# Mutating an antibody Fv against NADH-quinone oxidoreductase subunit 15

The starting design is an antibody Fv that sits across two loops and a short strand of its target, NADH-quinone oxidoreductase subunit 15 from Thermus thermophilus. All structures and outcomes here are computed predictions, with no experiment to confirm them.

Target sequence: SASSERELYEAWVELLSWMREYAQAKGVRFEKEADFPDFIYRMERPYDLPTTIMTASLSDGLGEPFLLADVSPRHAKLKRIGLRLPRAHIHLHAHYEPGKGLVTGKIPLTKERFFALADRAREALAFA

Starting design: VH: QVQLQESGPGLVKPSETLSLTCTVSGFSIKDIYLHWVRQAPGKGLEWLGVIHGTGRTKYNTPFTSRLTISVDTSKNQFSLKLSSVTAADTAVYYCARYYSTALDHWGQGTLVTVSS VL: EIVLTQSPDFQSVTPKEKVTITCRASQSVGTYLHWYQQKPDQSPKLLIKHATTLESGIPSRFSGSGSGTDFTLTINSLEAEDAATYYCQQSRSYSLTFGQGTKLEIK

Here is the predicted structure of the unmutated complex.
């Protein structure tokens, strides 16, 4: 529904803000596909949009990606945010749960937990 | 506050190896992406390569056969070696810190002249 | 390799005037385009990062704009101390590359 898609988009924007903050703090690279207009605005004034997965990444200063995030808010069978940390061999799916925020299974995905996962992924580059 | 200081011989003979160090202070070397950039007299800036404090490197394509960048964590130093130099390698050599995709701190530079 | 072409190569400018320097990339660099100032006999100094973000300590008369392939550095009211060579640099793809530079002189 439109409400469910709005909540997913808001969670995605929050995750992007965490990724941006992490990148600033650690001097690593944050990258995302080009932003579309406000998701809420699109739901109220729809127009022809790509319906594929939106993606974002964290890469180290040599260009090596260590965290990849994705979401398909309009056309994905599963309305979830995917997190891939390839060098740490971690694949997680998060959904927005009202009153709890982002959750993986039964465990909250807080900013603090996200930063810890990103640190683990970044450290894995040195040992991979 | 972050400080970078290049050092090394100012004169190198053709066909020999140019060897420089960059000493880092004010920041943990393990969190540093250190770049080497050079500038021939009267010319523009040329990127040479990057090293992370863990020793991982990437080099500019024309230099892959001659350039070695390394790190010594015990001395808080990065090193550059450029082999088989010619007069074309005469330049001011800079080390610079990469932070969040930009080179935000630069050393003062050191001129290396390649001459017989 | 992404080639950055600056324009003009050289400009002689009267103090207090607005100065515009452009940088064109051979392929999209998104917002991973940065501007540096280099005064004679000095190291380059970061002015603007990520196309538009002014580095701490840089005067507000400097600004940057653009994304993708076309970027502009603007000095809104030129000061005598702004005489320098200006370089754009992309960090979208390795190898990192710089523009050829734009030298500003004061009339």
């Amino acid at each position: 529904s439109a409400s469910s898609e709005r909540e997913l988009y808001e969670a995605w924007v929050e995750l992007l803000s965490w990724m941006r903050e992490y990148a600033q703090a650690k001097g690593v690279r944050f990258e995302k596909e080009a932003d579309f207009p406000d998701f809420i605005y699109r739901m109220e004034r729809p127009y022809d949009l790509p319906t594929t997965i939106m993606t974002a990444s964290l890469s180290d200063g040599l260009g090596e990606p260590f965290l990849l995030a994705d979401v398909s808010p309009r056309h994905a069978k599963l309305k979830r945010i995917g997190l891939r940390l390839p060098r740490a061999h971690i694949h997680l799916h998060a959904h927005y749960e009202p009153g709890k925020g982002l959750v993986t299974g039964k465990i909250p995905l807080t900013k603090e937990r996200f930063f810890a996962l990103a640190d683990r992924a970044r450290e894995a580059l040195a040992f991979a | 506050q972050v400080q970078l200081q290049e050092s090394g011989p100012g004169l190198v003979k053709p066909s020999e190896t140019l060897s420089l160090t960059c000493t880092v202070s004010g920041f943990s070397i393990k969190d540093i992406y250190l770049h080497w950039v050079r500038q021939a007299p009267g010319k523009g800036l040329e990127w040479l390569g990057v090293i992370h404090g863990t020793g991982r490197t990437k080099y500019n394509t024309p230099f892959t056969s001659r350039l070695t960048i390394s790190v010594d964590t015990s001395k808080n130093q990065f090193s550059l070696k450029l082999s088989s130099v010619t007069a074309a390698d005469t330049a001011v050599y800079y080390c610079a810190r990469y932070y969040s995709t930009a080179l935000d701190h630069w050393g003062q530079g050191t001129l290396v002249t390649v001459s017989s | 390799e992404i080639v950055l072409t600056q324009s003009p190569d050289f400009q002689s400018v009267t103090p207090k005037e607005k100065v515009t320097i452009t940088c064109r990339a051979s392929q999209s660099v998104g917002t991973y385009l940065h501007w540096y100032q280099q005064k004679p006999d000095q190291s380059p100094k970061l002015l603007i990062k990520h196309a538009t973000t002014l580095e701490s300590g840089i005067p507000s008369r400097f600004s940057g704009s653009g994304s993708g392939t076309d970027f502009t550095l603007t000095i809104n009211s030129l000061e005598a101390e702004d005489a320098a060579t200006y370089y754009c640099q992309q960090s979208r793809s390795y190898s990192l590359t710089f523009g050829q530079g734009t030298k500003l002189e004061i009339k």

Residues are numbered sequentially along each chain, not by an antibody scheme. Heavy-chain Tyr33, Val50, Arg56, Lys58 and Tyr98, with light-chain Tyr94, gather around the target loop formed by Asp60, Gly61 and Leu62. Light-chain Tyr32, Ser91 and Arg92, with heavy-chain Thr101, meet the target strand formed by Arg29, Phe30 and Glu31. At the margins, the heavy chain reaches target Gln24, Ala25, Gly27, Leu125 and Ala126.

Each candidate is made from, and compared with, the best design so far, called the template.

## 1. Light-chain tyrosine 94 to alanine

Light-chain Tyr94, in CDR-L3, hydrogen-bonds to the backbone of target Gly61 and rests against Leu62. The binder with alanine here is predicted to underperform the template, which is kept.

The candidate cannot be placed reliably on the target, so its contacts are unknown. Removing the ring and hydroxyl plausibly costs support at the loop, at least while the surrounding residues stay as they are.

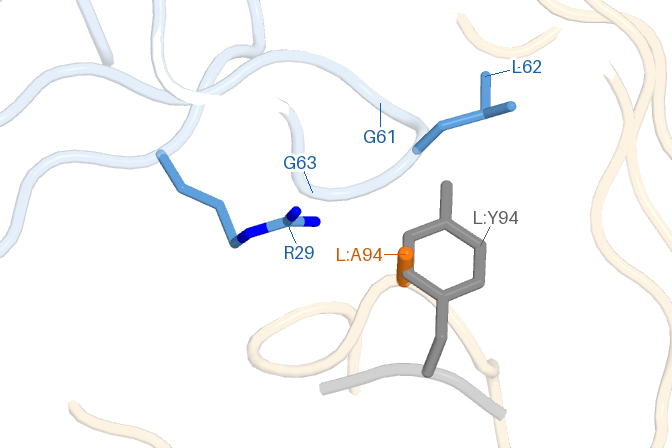
Light-chain tyrosine 94 to alanine near target Arg29, Gly61 and Leu62, with the old binder overlaid on the new pose, the old side chain gray, the new one orange and target residues blue. These views use one predicted model apiece and draw its polar contacts as dashes; the text follows the consensus of the predictions, so the two can differ.

## 2. Light-chain arginine 92 to lysine

Light-chain Arg92 forms a salt bridge with target Glu31 and a backbone hydrogen bond to target Arg29, whose positive charge lies near its own. With lysine, the binder is expected to grip the target about as well, and the template stays.

Lysine keeps both bonds, while a few heavy-chain contacts shift. One long, positive side chain apparently stands in for the other.

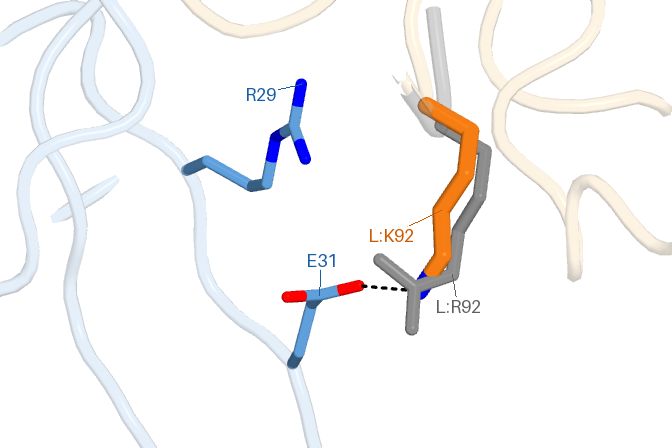
Light-chain arginine 92 to lysine, beside target Arg29 and Glu31.

## 3. Heavy-chain tyrosine 98 to asparagine

Heavy-chain Tyr98, in CDR-H3, lies against target Gly61. Relative to the template, asparagine is predicted to strongly disfavor complex formation, and it is dropped.

No dependable pose emerges. Candidate 2 loses the Gly61 contact without penalty, so that contact alone is an unlikely explanation. The short, neutral amide may instead fail to support the surrounding loops.

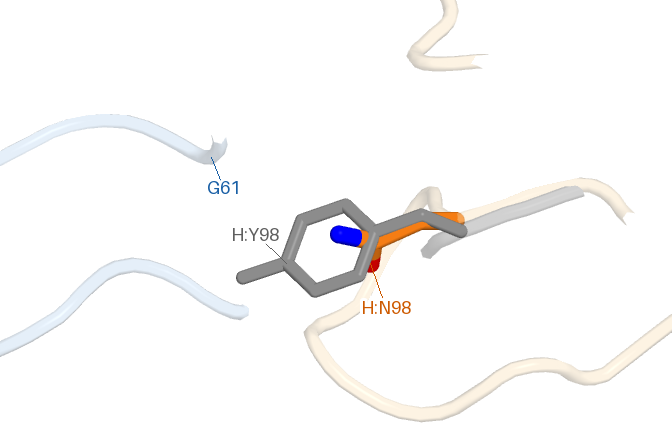
Heavy-chain tyrosine 98 to asparagine near target Gly61, with the old binder overlaid on the new pose.

## 4. Heavy-chain tyrosine 99 to asparagine, light-chain arginine 92 to tyrosine and light-chain tyrosine 94 to glutamine

Heavy-chain Tyr99 hydrogen-bonds to the backbones of target Gln24 and Ala25 and touches Gly27. Light-chain Arg92 and Tyr94 engage the target's strand and Leu62 loop, respectively. In the prediction, this variant performs far worse than the template and is discarded.

Its placement is too uncertain to yield contacts. Disturbing three parts of the interface together may be too much, but no single mutation can be blamed.

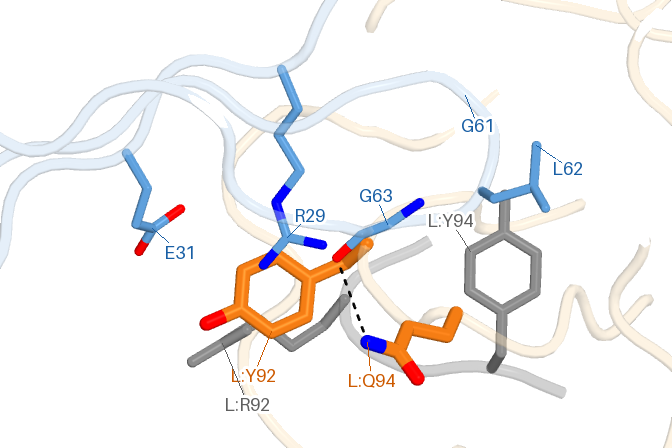
Light-chain arginine 92 to tyrosine and tyrosine 94 to glutamine, near target Arg29, Glu31, Gly61 and Leu62.

## 5. Heavy-chain lysine 58 to alanine

Heavy-chain Lys58, in CDR-H2, hydrogen-bonds to the backbone of target Leu62. The binder with alanine is predicted to fall far short of the template, so lysine remains.

The modelled complex has no trustworthy arrangement. Alanine lacks both the amino group and the long hydrocarbon stem of lysine, so the loss may reflect reach and packing as much as hydrogen bonding.

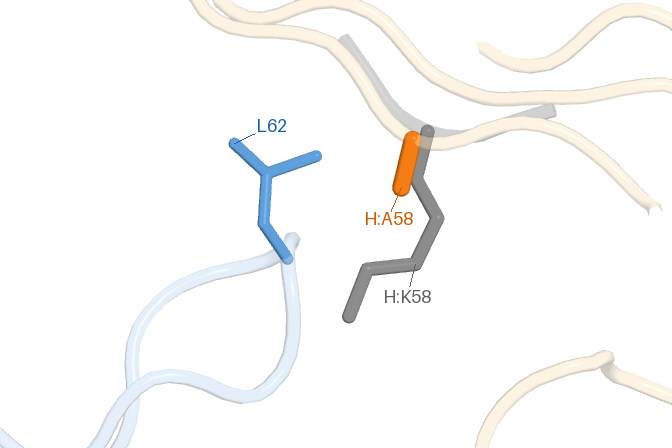
Heavy-chain lysine 58 to alanine, beside target Leu62.

## 6. Light-chain tyrosine 32 to arginine

Light-chain Tyr32, in CDR-L1, lies against target Arg29 and Glu31 and hydrogen-bonds to the backbone of Phe30. With arginine, the binder's computed grip is far weaker, and the template is unchanged.

New contacts cannot be assigned with confidence. A likely reason for the loss is that the mutation removes a flat packing surface and brings a positive charge toward target Arg29.

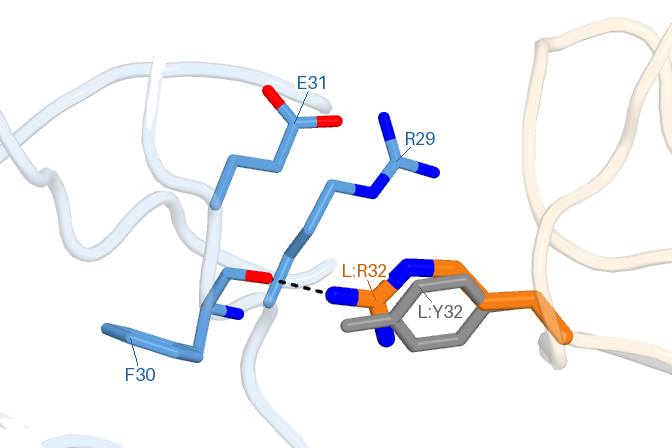
Light-chain tyrosine 32 to arginine near target Arg29, Phe30 and Glu31, with the old binder overlaid on the new pose.

## 7. Heavy-chain tyrosine 33 to threonine

Heavy-chain Tyr33, in CDR-H1, covers target Asp60, Gly61 and Leu62 and hydrogen-bonds to the Gly61 backbone. Relative to the template, threonine seems to leave predicted complex formation unaffected, and it is not adopted.

Threonine retains only the packing against Gly61. Elsewhere, CDR-H3 gains contacts with target Lys26 and Gly27, and light-chain Tyr32 gains a hydrogen bond to target Glu31. These may offset the thinner coverage of the loop.

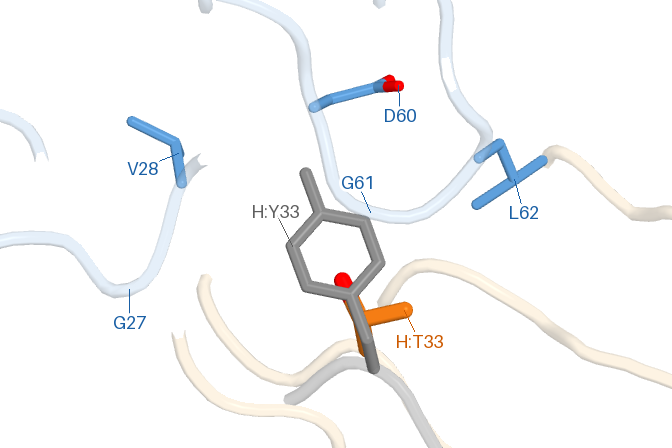
Heavy-chain tyrosine 33 to threonine, with target Gly27, Val28, Asp60, Gly61 and Leu62.

## 8. Light-chain arginine 92 to tyrosine

Light-chain Arg92 pairs with target Glu31 while sitting near the like-charged Arg29. The tyrosine variant is predicted to perform on par with the template, which stays.

The backbone hydrogen bond to Arg29 survives, but the salt bridge and the repulsion both disappear, perhaps cancelling out. Heavy-chain Arg56 gains a salt bridge with target Glu64 as CDR-H3 loses some contacts. This mutation by itself therefore does not account for candidate 4.

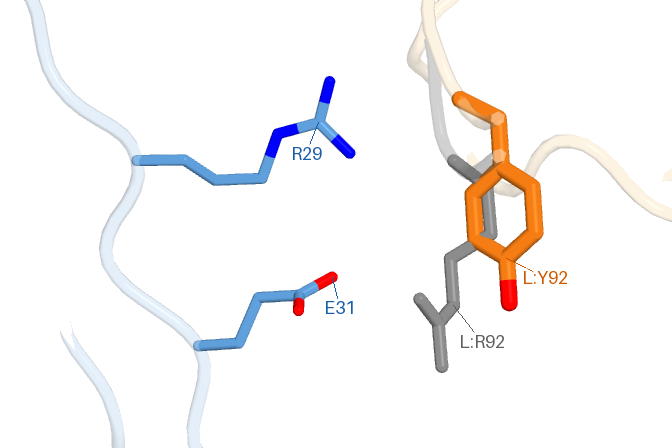
Light-chain arginine 92 to tyrosine, beside target Arg29 and Glu31.

## 9. Heavy-chain tyrosine 99 to methionine

Heavy-chain Tyr99 bonds to the target backbone at Gln24 and Ala25 and leans on Gly27. The binder with methionine matches the template in predicted binding and is not carried forward.

Methionine keeps the Gly27 contact without the hydrogen bonds, and heavy-chain Arg56 again pairs with target Glu64. Either those hydrogen bonds contribute little or the new salt bridge compensates.

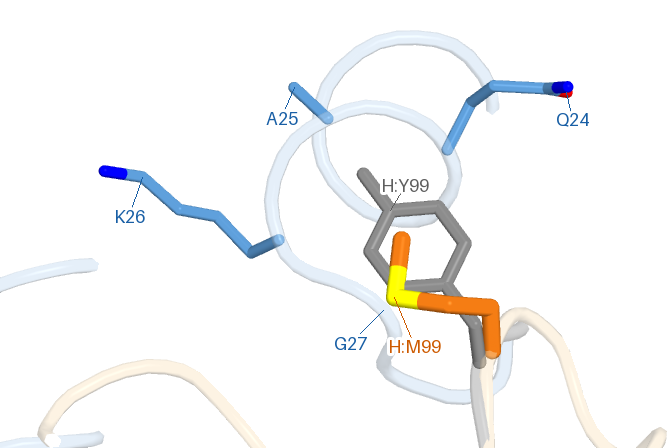
Heavy-chain tyrosine 99 to methionine, beside target Gln24, Ala25, Lys26 and Gly27.

## 10. Heavy-chain threonine 57 to serine

Heavy-chain Thr57 only grazes target Leu62. With serine, the binder is predicted to grip the target slightly better, and this candidate becomes the template.

Serine, smaller by a methyl group, makes equally faint contact, and neighboring heavy-chain Arg56 stops packing against Leu62. The contacts do not explain the small gain.

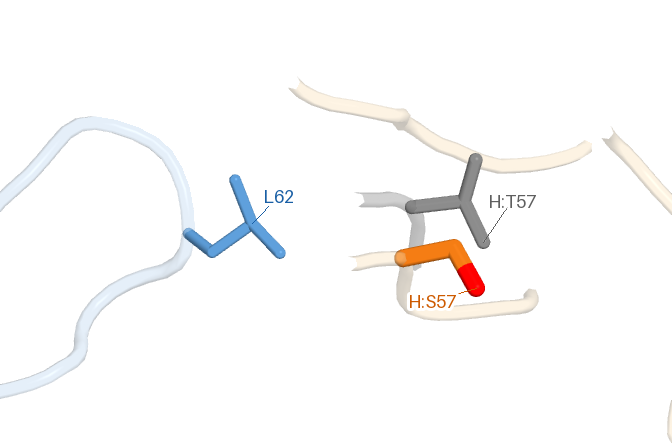
Heavy-chain threonine 57 to serine, beside target Leu62.

## 11. Heavy-chain lysine 58 to leucine, heavy-chain tyrosine 99 to threonine and light-chain arginine 92 to aspartate

In the template, heavy-chain Lys58 and Tyr99 bond to the target backbone at Leu62 and Ala25, respectively, and light-chain Arg92 engages target Arg29 and Glu31. Together, the mutations are predicted to strongly disfavor complex formation, and none is kept.

There is no reliable pose to inspect. Losing Lys58 is a reasonable suspect given candidate 5, but the three effects cannot be separated.

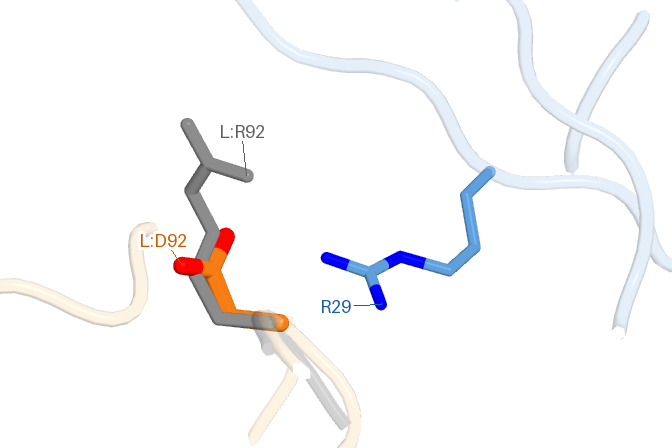
Light-chain arginine 92 to aspartate near target Arg29, with the old binder overlaid on the new pose.

## 12. Heavy-chain tyrosine 98 to glutamate, light-chain arginine 92 to asparagine and light-chain tyrosine 94 to alanine

Heavy-chain Tyr98 touches target Gly61, light-chain Arg92 meets target Arg29 and Glu31, and light-chain Tyr94 contacts target Gly61 and Leu62. This variant is computed to perform better than the template and replaces it.

Heavy-chain Glu98 forms a salt bridge with target Arg29. Light-chain Asn92 merely brushes target Arg29 and Phe30, while light-chain Ala94 still rests against target Leu62. Heavy-chain Lys58 loses its hydrogen bond, which suggests that this bond is dispensable.

Adding a negative charge near Arg29 while removing a positive one plausibly helps, although no mutation can be credited individually. Ala94 is unfavorable alone in candidate 1, so here its cost is either outweighed or changed by its neighbors.

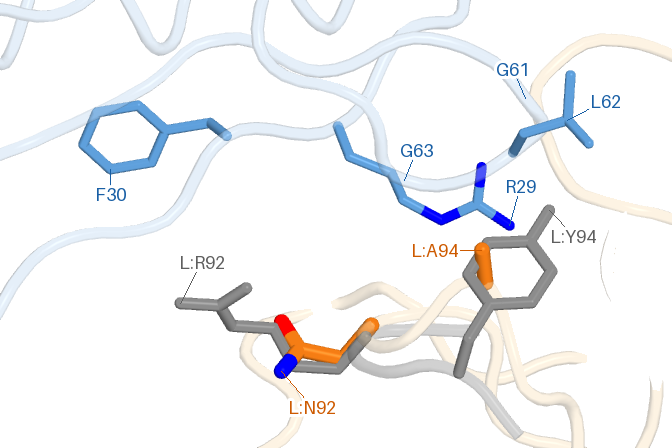
Light-chain tyrosine 94 to alanine and arginine 92 to asparagine near target Arg29, Phe30, Gly61 and Leu62, with the old binder overlaid on the new pose.

## 13. Heavy-chain histidine 52 to leucine

Heavy-chain His52, in CDR-H2, makes only glancing contact with target Leu62 and Ala126. The binder with leucine is predicted to underperform the template by a wide margin, so histidine stays.

Leucine still grazes Leu62, but heavy-chain Tyr33 loses its hydrogen bond and packing with target Asp60, and heavy-chain Glu98 loses its salt bridge with target Arg29. The flat, polar histidine may position its neighbors in a way that branched leucine cannot.

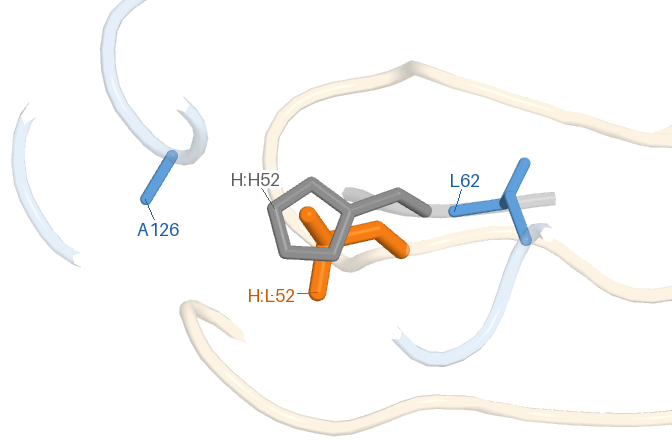
Heavy-chain histidine 52 to leucine, beside target Leu62 and Ala126.

## 14. Light-chain asparagine 92 to glutamine

Light-chain Asn92 scarcely reaches target Arg29 and Phe30. With glutamine, the binder is expected to grip the target better, and the mutation is kept.

Gln92 hydrogen-bonds to the backbone of Phe30. Its extra methylene probably lets the amide reach the strand without restoring a positive charge beside Arg29.

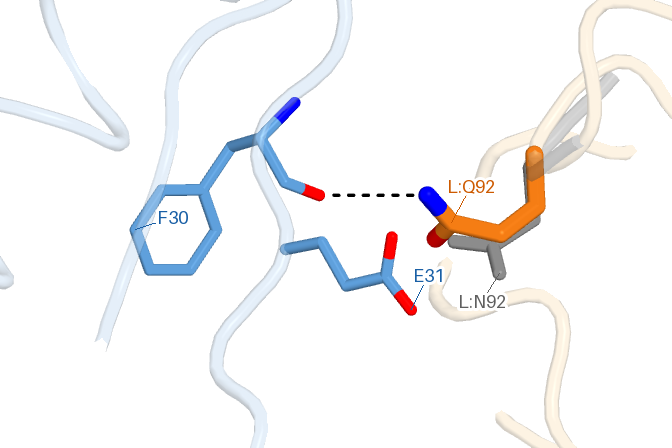
Light-chain asparagine 92 to glutamine, beside target Phe30 and Glu31.

## What this target wants from a binder

Candidate 14 is the best design overall. It differs from the start by heavy-chain Ser57 and Glu98 and light-chain Gln92 and Ala94. Its predicted binding is far better than that of the starting design, and its interface is modelled with moderate confidence.

Final design: VH: QVQLQESGPGLVKPSETLSLTCTVSGFSIKDIYLHWVRQAPGKGLEWLGVIHGTGRSKYNTPFTSRLTISVDTSKNQFSLKLSSVTAADTAVYYCAREYSTALDHWGQGTLVTVSS VL: EIVLTQSPDFQSVTPKEKVTITCRASQSVGTYLHWYQQKPDQSPKLLIKHATTLESGIPSRFSGSGSGTDFTLTINSLEAEDAATYYCQQSQSASLTFGQGTKLEIK

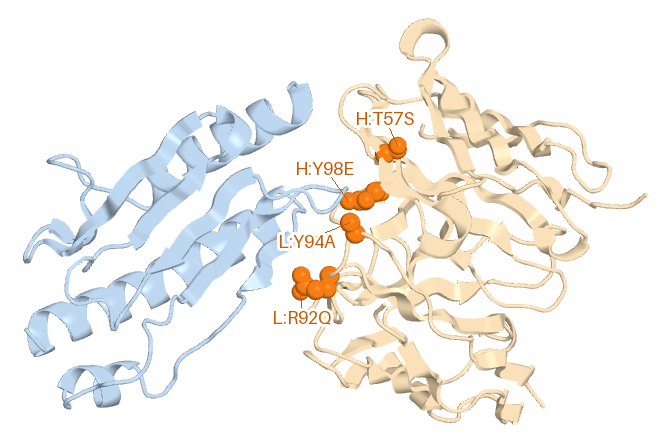
The whole final complex, with the target pale blue, the binder pale orange and the side chains that differ from the start as orange spheres.

Along the target strand, the predictions favor tyrosine at light-chain 32 to pack against Arg29 and bond to the backbone, supported by light-chain Ser91 and heavy-chain Thr101. Light-chain 92 tolerates several residues, with the longer neutral amide preferred to the shorter. Glutamate at heavy-chain 98 is favored as part of a combination, though its salt bridge with target Arg29 is not among the final model's main contacts.

Around target Asp60 and Leu62, the favored design offers charge and nonpolar packing. Heavy-chain Arg56 pairs with Asp60, while heavy-chain Tyr33, Arg56 and Lys58 and light-chain Ala94 surround Leu62. Nearby, heavy-chain His52 and Asp31 meet target Ala126 and Phe127. In the starting design, heavy-chain 33 accepts threonine and heavy-chain 99 accepts methionine.

The predictions argue against arginine at light-chain 32, leucine at heavy-chain 52, asparagine at heavy-chain 98, shortening heavy-chain Lys58, and trimming light-chain Tyr94 to alanine without accompanying mutations.